This story starts with a three-way match of shape, charge and grease. The target is a MoaD/ThiS family protein from Planctomycetia, a family best known for small sulfur carriers with a ubiquitin-like fold.

Target sequence: MAGPEVPDPATAGNEPRPPRVHVELFGVPRLRAGASRLAVEAADIGEALRALSRACPALLGSVLSSEGSLRPAYTLNINGQRFATDPSTPLRDGDSLIVLAVDVGG

The binder is a 78-residue helical miniprotein.

Starting design: MEEEIIEKILKKLGVTEEEDPDAYEVVRAVLRIFIKSGGSSENIKKFLKQLEKKETEQSKRIVRLARVAMSILQELAQ

Backbone model:
Amino acid sequence: MAGPEVPDPATAGNEPRPPRVHVELFGVPRLRAGASRLAVEAADIGEALRALSRACPALLGSVLSSEGSLRPAYTLNINGQRFATDPSTPLRDGDSLIVLAVDVGG
Amino acid sequence: MEEEIIEKILKKLGVTEEEDPDAYEVVRAVLRIFIKSGGSSENIKKFLKQLEKKETEQSKRIVRLARVAMSILQELAQ
Repeated sequence: MAGPEVPDPATAGNEPRPPRVHVELFGVPRLRAGASRLAVEAADIGEALRALSRACPALLGSVLSSEGSLRPAYTLNINGQRFATDPSTPLRDGDSLIVLAVDVGG
Repeated sequence: MEEEIIEKILKKLGVTEEEDPDAYEVVRAVLRIFIKSGGSSENIKKFLKQLEKKETEQSKRIVRLARVAMSILQELAQ
């Protein structure tokens, strides 16, 4: 009886790729950031907002809180499909995250 | 192409960045969302209702402009 060969359990050196999300900015966020669009790596809204705060510190204190959370004057739209603000909301590679003000004129 | 259509709609509505930068940018964002949704208006209608609840003259104006803008875009996309 020939013994079976055990497959090598070698771990592949693959790095899991975090989702690449496109943040789209309009109005005050666009002006403060100096960009209408930027890409960040994030698996959920919370990560996206933290990445946004690092890429665009000028948004802290206006669009984002000092901790990097979204201020209540703003909301997010995912892919034109739904509005969401819960930081645990999952994001996928290629998602568009559109930042909108919910409090204007004032 | 998408930016060109959005700019034509803003011009038709008489909304300029110089005269009303808040309205200009919010209407642009609404049209962008509408396009990315494939023309579905349900999520945008909920957003506009929330914005309208602010009950300022500016928010009412922006909501009215956004609704007209979406109607124009829908006609052009047909």

Helix 2 of the binder does much of the work. Its Glu25 forms a salt bridge with the target's Arg30 and a hydrogen bond to the backbone of Gly27, while Ala29 and Ile33 rest on a greasy patch that includes Phe26, Ile98 and Leu100. On helix 3, Phe47 sits against Thr75, Phe83, Leu100 and Val102, and Asn43 hydrogen-bonds to the backbone of Gly80 and Gln81. Helix 4 adds lighter contacts near the target's C-terminal end.

Nobody has measured binding here: every structure and every effect below comes from a structure prediction model. Each variant is compared with the working design, the best one so far.

### Variant 1: Ser37 and Leu51

Q: Is binding lost with glutamine in place of Ser37 and tryptophan in place of Leu51?

A: Yes, predicted binding declines, and by a wide margin, so the working design stays as it is. Ser37 sits on helix 2 against the target's Gly80; Leu51, on helix 3, lightly touches Val102, Asp103 and Val104. With both mutations, the model no longer settles on a reliable bound arrangement. Both new side chains are much larger, so crowding is a plausible cause, but the pair can't be separated.

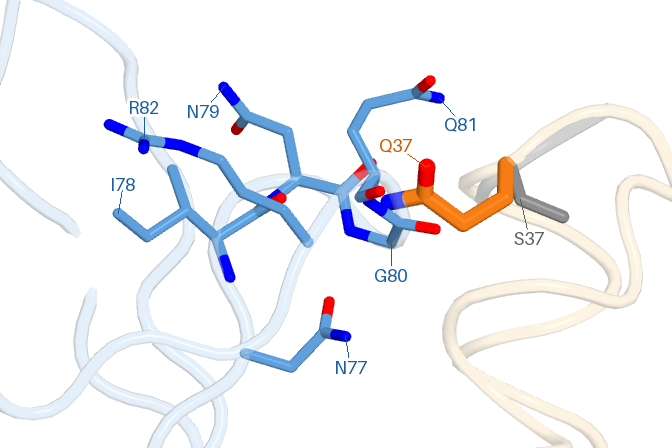
Glutamine (orange) in place of Ser37 (gray), laid onto the earlier pose, near the target's Asn77, Gly80 and Gln81 (blue). Throughout, dashed lines are the polar contacts of just the one model drawn; some don't hold up in repeat predictions, and the text doesn't count them.

### Variant 2: Glu25 and Ser37

Q: With respect to the target, would you kindly let me know whether the variant with isoleucine in place of Glu25 and asparagine in place of Ser37 is predicted to be an improvement on the working design?

A: No, a step backward is predicted, and the variant is set aside. Glu25 bonds to the target's Arg30 and Gly27, and Ser37 rests on Gly80. The model gives no trustworthy placement for either replacement. Isoleucine can't carry the charge that pairs with Arg30, which probably hurts, though the asparagine may share the blame.

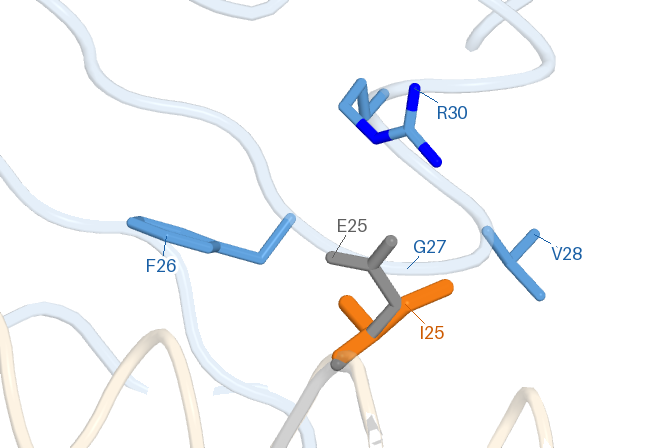
Isoleucine in place of Glu25, laid onto the earlier pose, near the target's Phe26, Gly27 and Arg30.

### Variant 3: Glu25

Q: Should I expect leucine in place of Glu25 to leave binding to the target intact, or change it?

A: Change it, much for the worse, according to the prediction. The working design keeps its glutamate. This time the mutation stands alone, and the model again loses its grip on the bound pose. The likely reason is that leucine offers neither charge nor hydrogen bonding where the target presents Arg30 and the backbone of Gly27.

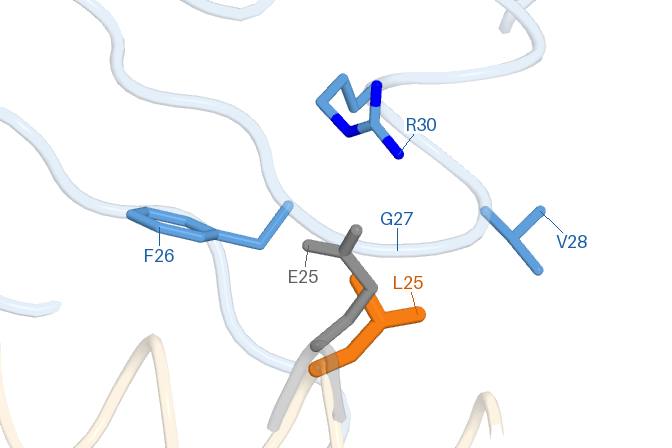
Leucine in place of Glu25, laid onto the earlier pose, near the target's Gly27, Val28 and Arg30.

### Variant 4: Phe47 and Gln50

Q: Could you please describe how the variant with valine in place of Phe47 and arginine in place of Gln50 fares against the target compared with the working design?

A: It is predicted to fare better, and it becomes the working design. On helix 3, Val47 keeps only the Phe83 part of the old phenylalanine's contacts. Gln50 had no lasting contact, whereas Arg50 lies against Val102 and hydrogen-bonds to the backbone of Pro72. Lys54 also gains a salt bridge with Asp103. Arginine's longer reach may be what helps, but the two mutations were not tested apart.

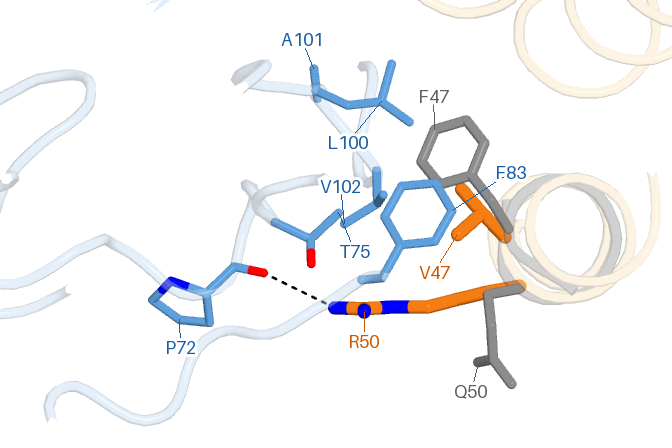
Valine in place of Phe47 and arginine in place of Gln50, near the target's Pro72, Phe83 and Val102.

### Variant 5: Ile33

Q: Estimate whether tyrosine in place of Ile33 improves, impairs, or maintains binding.

A: It likely maintains predicted binding, and the working design is kept. Ile33 nestles among the target's Asn77, Gly80, Phe83 and Ile98. Tyrosine is bulkier and carries a polar hydroxyl, so it may not suit that spot; the model places the binder differently, with no lasting contact from Tyr33. Why the new pose ranks level is not clear from the contacts.

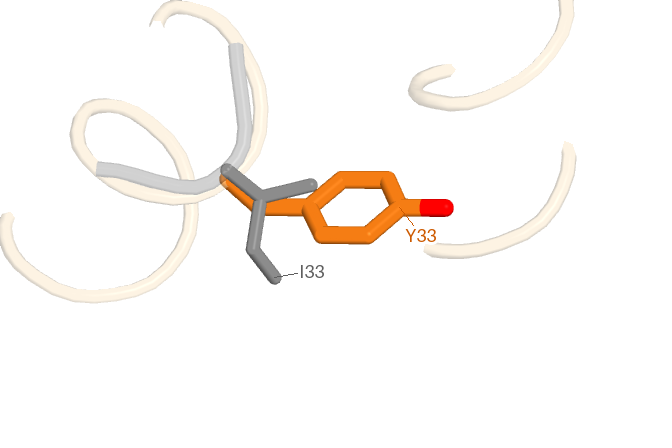
Tyrosine in place of Ile33, with the old binder laid onto the new pose; no target residue is close enough to be drawn.

### Variant 6: Lys54

Q: Imagine a version of this binder that differs from the working design only by arginine in place of Lys54. How would its affinity for the target compare?

A: Comparable predicted affinity, roughly unchanged, so lysine remains. Lys54, on helix 3, pairs with the target's Asp103, and Arg54 makes the same salt bridge. Both side chains are long and positively charged, which probably explains the tie.

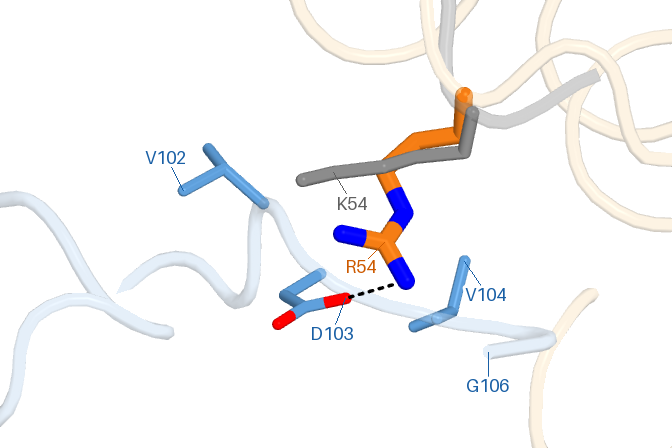
Arginine in place of Lys54, near the target's Val102, Asp103 and Val104.

### Variant 7: Leu51

Q: Is binding lost with asparagine in place of Leu51?

A: Yes, predicted binding falls sharply, and leucine stays. Leu51 lies against the target's Val102 from helix 3. With asparagine there, the model finds no dependable bound pose. A polar amide is probably a poor stand-in for a greasy side chain facing valine.

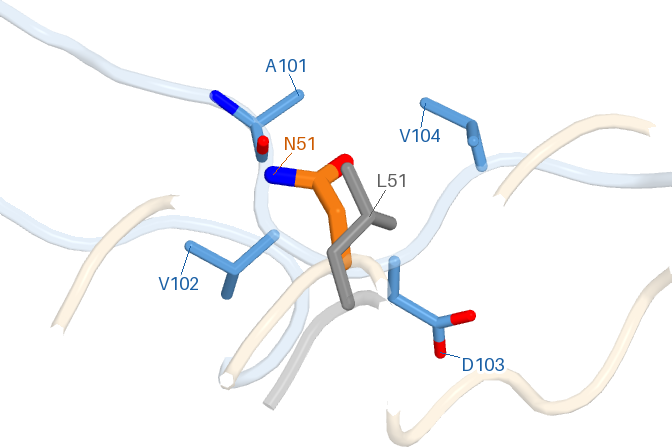
Asparagine in place of Leu51, laid onto the earlier pose, near the target's Val102, Asp103 and Val104.

### Variant 8: Asp22

Q: With respect to the target, would you kindly let me know whether the variant with glutamate in place of Asp22 is predicted to be an improvement on the working design?

A: Yes, an improvement is predicted, and Glu22 joins the working design. Asp22, on helix 2, had no lasting contact. Glu22 touches Val104 and hydrogen-bonds to the backbone of Gly105. The charge is the same but the side chain is longer, so extra reach is the likely benefit. Gln58 regains contact with Gly105, while Lys36 loses a hydrogen bond to Ser96.

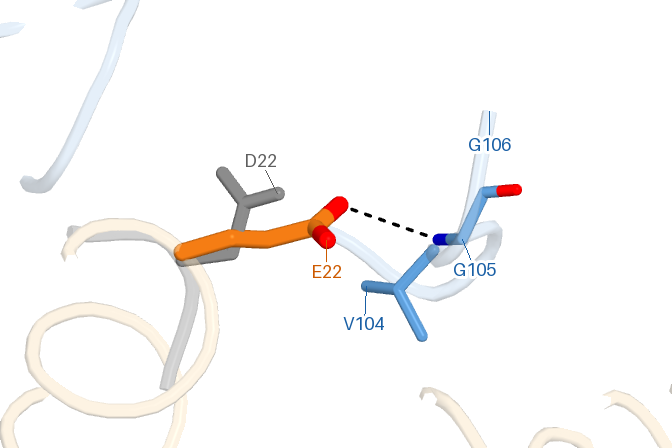
Glutamate in place of Asp22, near the target's Val104, Gly105 and Gly106.

### Variant 9: Asn43

Q: Should I expect alanine in place of Asn43 to leave binding to the target intact, or change it?

A: Change it, for the worse, in the model's view; asparagine is retained. Asn43, on helix 3, touches Phe83 and hydrogen-bonds to the backbone of Gln81. Ala43 still touches Phe83 but has no side-chain group for the hydrogen bond. That loss may contribute to the decline, even though Lys36 picks up its bond to Ser96 again.

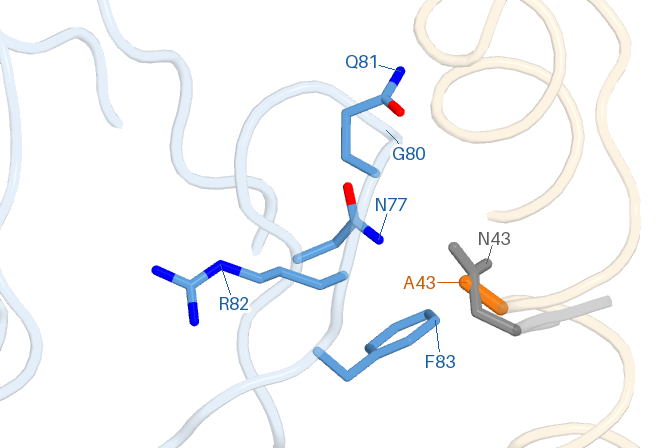
Alanine in place of Asn43, near the target's Gly80, Gln81 and Phe83.

### Variant 10: Glu25 and Val47

Q: Could you please describe how the variant with leucine in place of Glu25 and leucine in place of Val47 fares against the target compared with the working design?

A: It is predicted to fare much worse, and neither mutation is kept. Glu25 still holds Arg30 and Gly27 in the working design, and Val47 rests on Phe83. With both leucines, no credible bound pose emerges. Losing the charge at position 25 is a likely contributor, since the same swap alone was also heavily penalized; the effect of Leu47 can't be read from this pair.

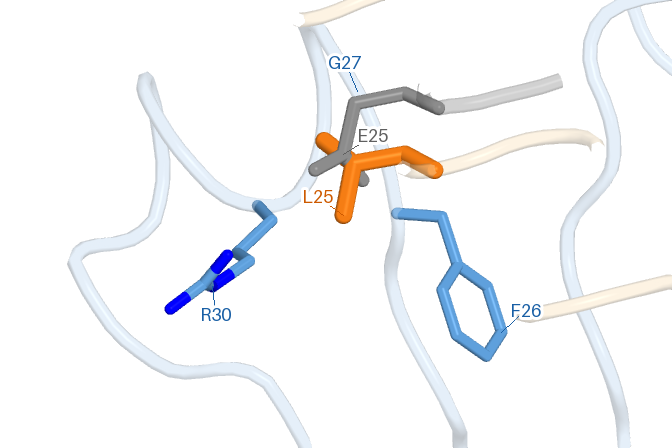
Leucine in place of Glu25, near the target's Phe26, Gly27 and Arg30.

### Variant 11: Pro21

Q: Estimate whether phenylalanine in place of Pro21 improves, impairs, or maintains binding.

A: It likely improves predicted binding, and Phe21 is carried forward. Pro21, on helix 2, had no lasting contact with the target. Phe21 rests against Gly27 and Leu31. A large aromatic ring probably covers greasy surface that proline left alone.

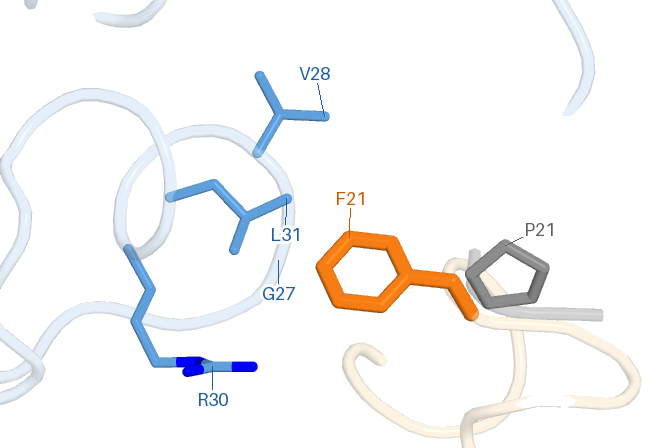
Phenylalanine in place of Pro21, near the target's Gly27, Val28 and Leu31.

### Variant 12: Glu25 and Asn43

Q: Imagine a version of this binder that differs from the working design only by glutamine in place of Glu25 and histidine in place of Asn43. How would its affinity for the target compare?

A: Comparable predicted affinity, roughly unchanged, so the working design stands. Gln25 keeps the hydrogen bond to Gly27's backbone but gives up the salt bridge with Arg30. His43 keeps the bond to Gly80's backbone and adds contacts with Gln81 and Arg82. The larger histidine may offset the lost charge, but the pair doesn't prove it.

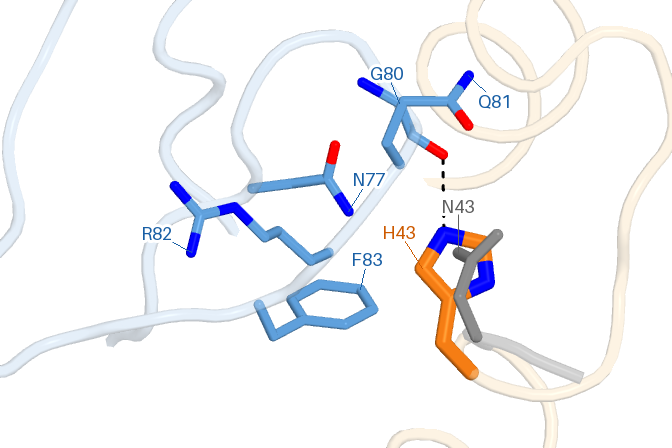
Histidine in place of Asn43, near the target's Gly80, Gln81, Arg82 and Phe83.

### Variant 13: Val47 and Lys54

Q: Is binding lost with phenylalanine in place of Val47 and glutamine in place of Lys54?

A: No, it's predicted to be gained, and both mutations enter the working design. Phe47 restores the starting residue and adds Thr75 to contacts with Phe83, Leu100 and Val102. Gln54 trades the salt bridge with Asp103 for hydrogen bonds to the backbone of Val102 and Val104. Arg50 loses its bond to Pro72. The broader aromatic side chain may help, but credit can't be divided between the two.

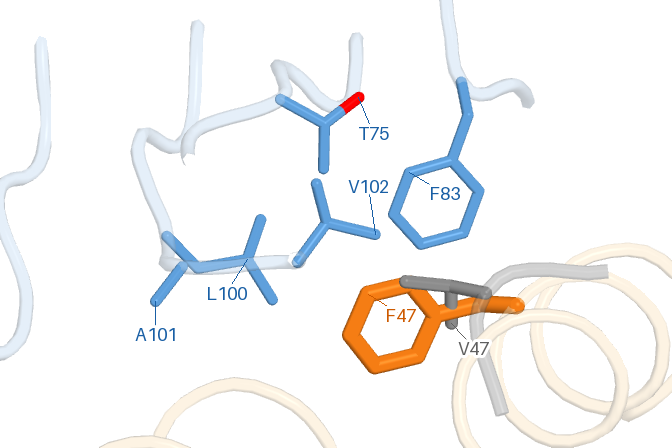
Phenylalanine in place of Val47, near the target's Thr75, Phe83, Leu100 and Val102.

### Variant 14: Phe21 and Ile33

Q: With respect to the target, would you kindly let me know whether the variant with glutamate in place of Phe21 and valine in place of Ile33 is predicted to be an improvement on the working design?

A: No, a step backward is predicted, and both original residues stay. Phe21 covers Gly27, Val28 and Leu31; Glu21 only grazes Arg30 and Leu31. Val33 keeps most of isoleucine's contacts but misses Phe83. Swapping a greasy ring for a charged chain is a plausible cause, though the smaller valine may add to it.

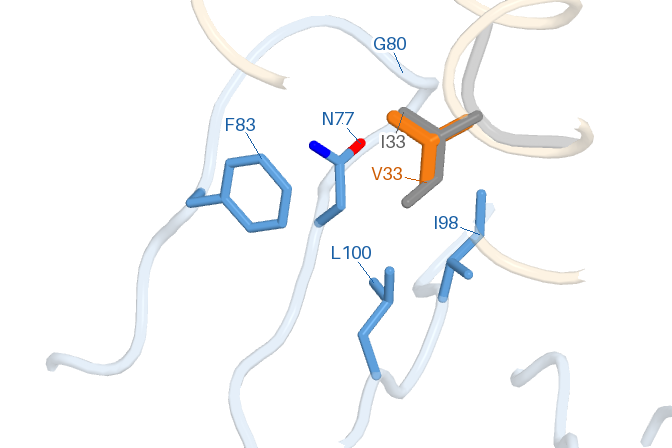
Valine in place of Ile33, near the target's Asn77, Phe83, Ile98 and Leu100.

### Variant 15: Glu25

Q: Should I expect glutamine in place of Glu25 to leave binding to the target intact, or change it?

A: Change it, for the worse, the model suggests, so glutamate remains. Gln25 still touches Gly27 and hydrogen-bonds to its backbone, but the salt bridge with Arg30 is gone. Losing the negative charge is the probable reason. The same mutation came out level alongside His43, in an earlier working design, so its cost may depend on the surroundings.

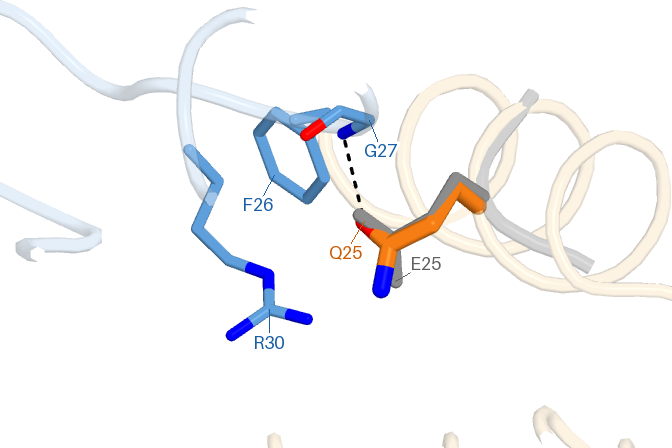
Glutamine in place of Glu25, near the target's Phe26, Gly27 and Arg30.

### Variant 16: Ile44

Q: Could you please describe how the variant with valine in place of Ile44 fares against the target compared with the working design?

A: It is predicted to fare about equally, and isoleucine is kept. Residue 44, on helix 3, only grazes the target's Phe83 before and after. Valine is slightly smaller but just as greasy, so little probably changes.

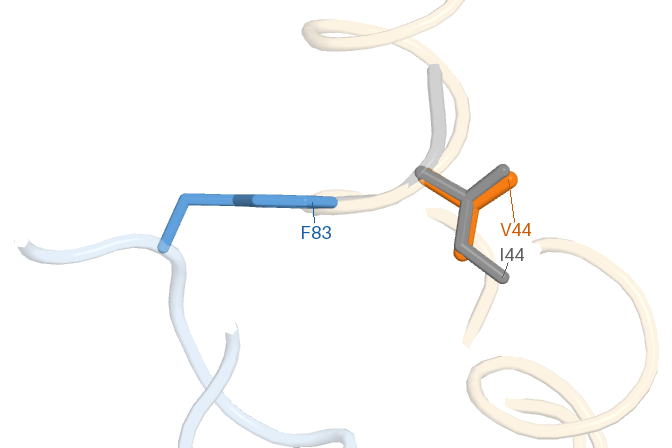
Valine in place of Ile44, near the target's Phe83.

### Variant 17: Gln58

Q: Estimate whether methionine in place of Gln58 improves, impairs, or maintains binding.

A: It likely maintains predicted binding, and glutamine stays. Gln58, on helix 4, touches Gly105; Met58 touches Val104 as well. The added greasy contact seems too small to shift the ranking.

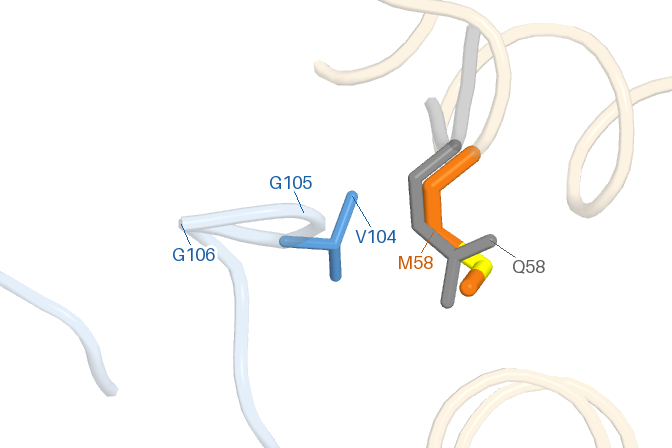
Methionine in place of Gln58, near the target's Val104, Gly105 and Gly106.

### Variant 18: Asn43

Q: Imagine a version of this binder that differs from the working design only by arginine in place of Asn43. How would its affinity for the target compare?

A: Comparable predicted affinity, roughly unchanged, so asparagine holds its place. Asn43 hydrogen-bonds to Asn77 and to Gly80's backbone and touches Gln81, Arg82 and Phe83. Arg43 keeps only Phe83. The contacts don't explain the tie, and it suggests that lost hydrogen bonds alone don't account for alanine's poorer showing here.

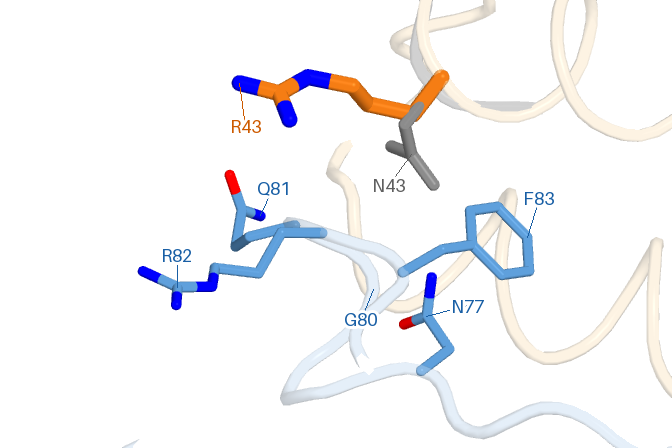
Arginine in place of Asn43, near the target's Asn77, Gly80, Gln81 and Phe83.

### What this target wants from a binder

The overall best is the working design set by variant 13, predicted to be far better than the start. It differs by Phe21, Glu22, Arg50 and Gln54, with Phe47 back in its original place.

Final design: MEEEIIEKILKKLGVTEEEDFEAYEVVRAVLRIFIKSGGSSENIKKFLKRLEKQETEQSKRIVRLARVAMSILQELAQ

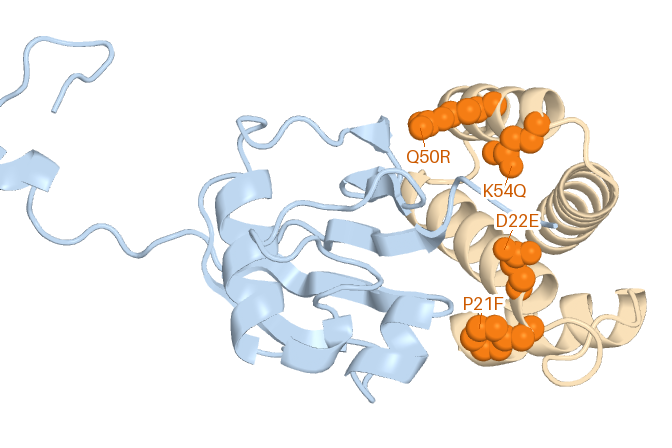
The whole final complex, with the target in pale blue, the binder in pale orange and the side chains that differ from the start as orange spheres.

The predictions favor a negative charge at position 25, facing the target's Arg30 and Gly27. Leucine there is heavily penalized, and glutamine does worse alone, though it ranks level beside His43. Next to it, position 21 favors a large aromatic side chain over Gly27 and Leu31, and position 22 favors glutamate, long enough to reach Val104 and Gly105.

On helix 3, the predictions favor keeping greasy Leu51 against Val102 and Val104; asparagine is costly, and tryptophan was tried only alongside another mutation. Phe47, Arg50 and Gln54 belong to the best design, but each arrived in a pair, so their separate value is open. Position 43 accepts asparagine or arginine, while alanine is disfavored.

Elsewhere there is more freedom. Position 33 sits in a greasy pocket, yet tyrosine ranks level by shifting the pose. Small changes at 44 and 58 matter little. Larger side chains at Ser37, beside Gly80, appeared only in weaker pairs, so caution there is sensible but unproven. Above all, the predictions advise against burying a greasy side chain opposite Arg30 or a polar amide opposite Val102.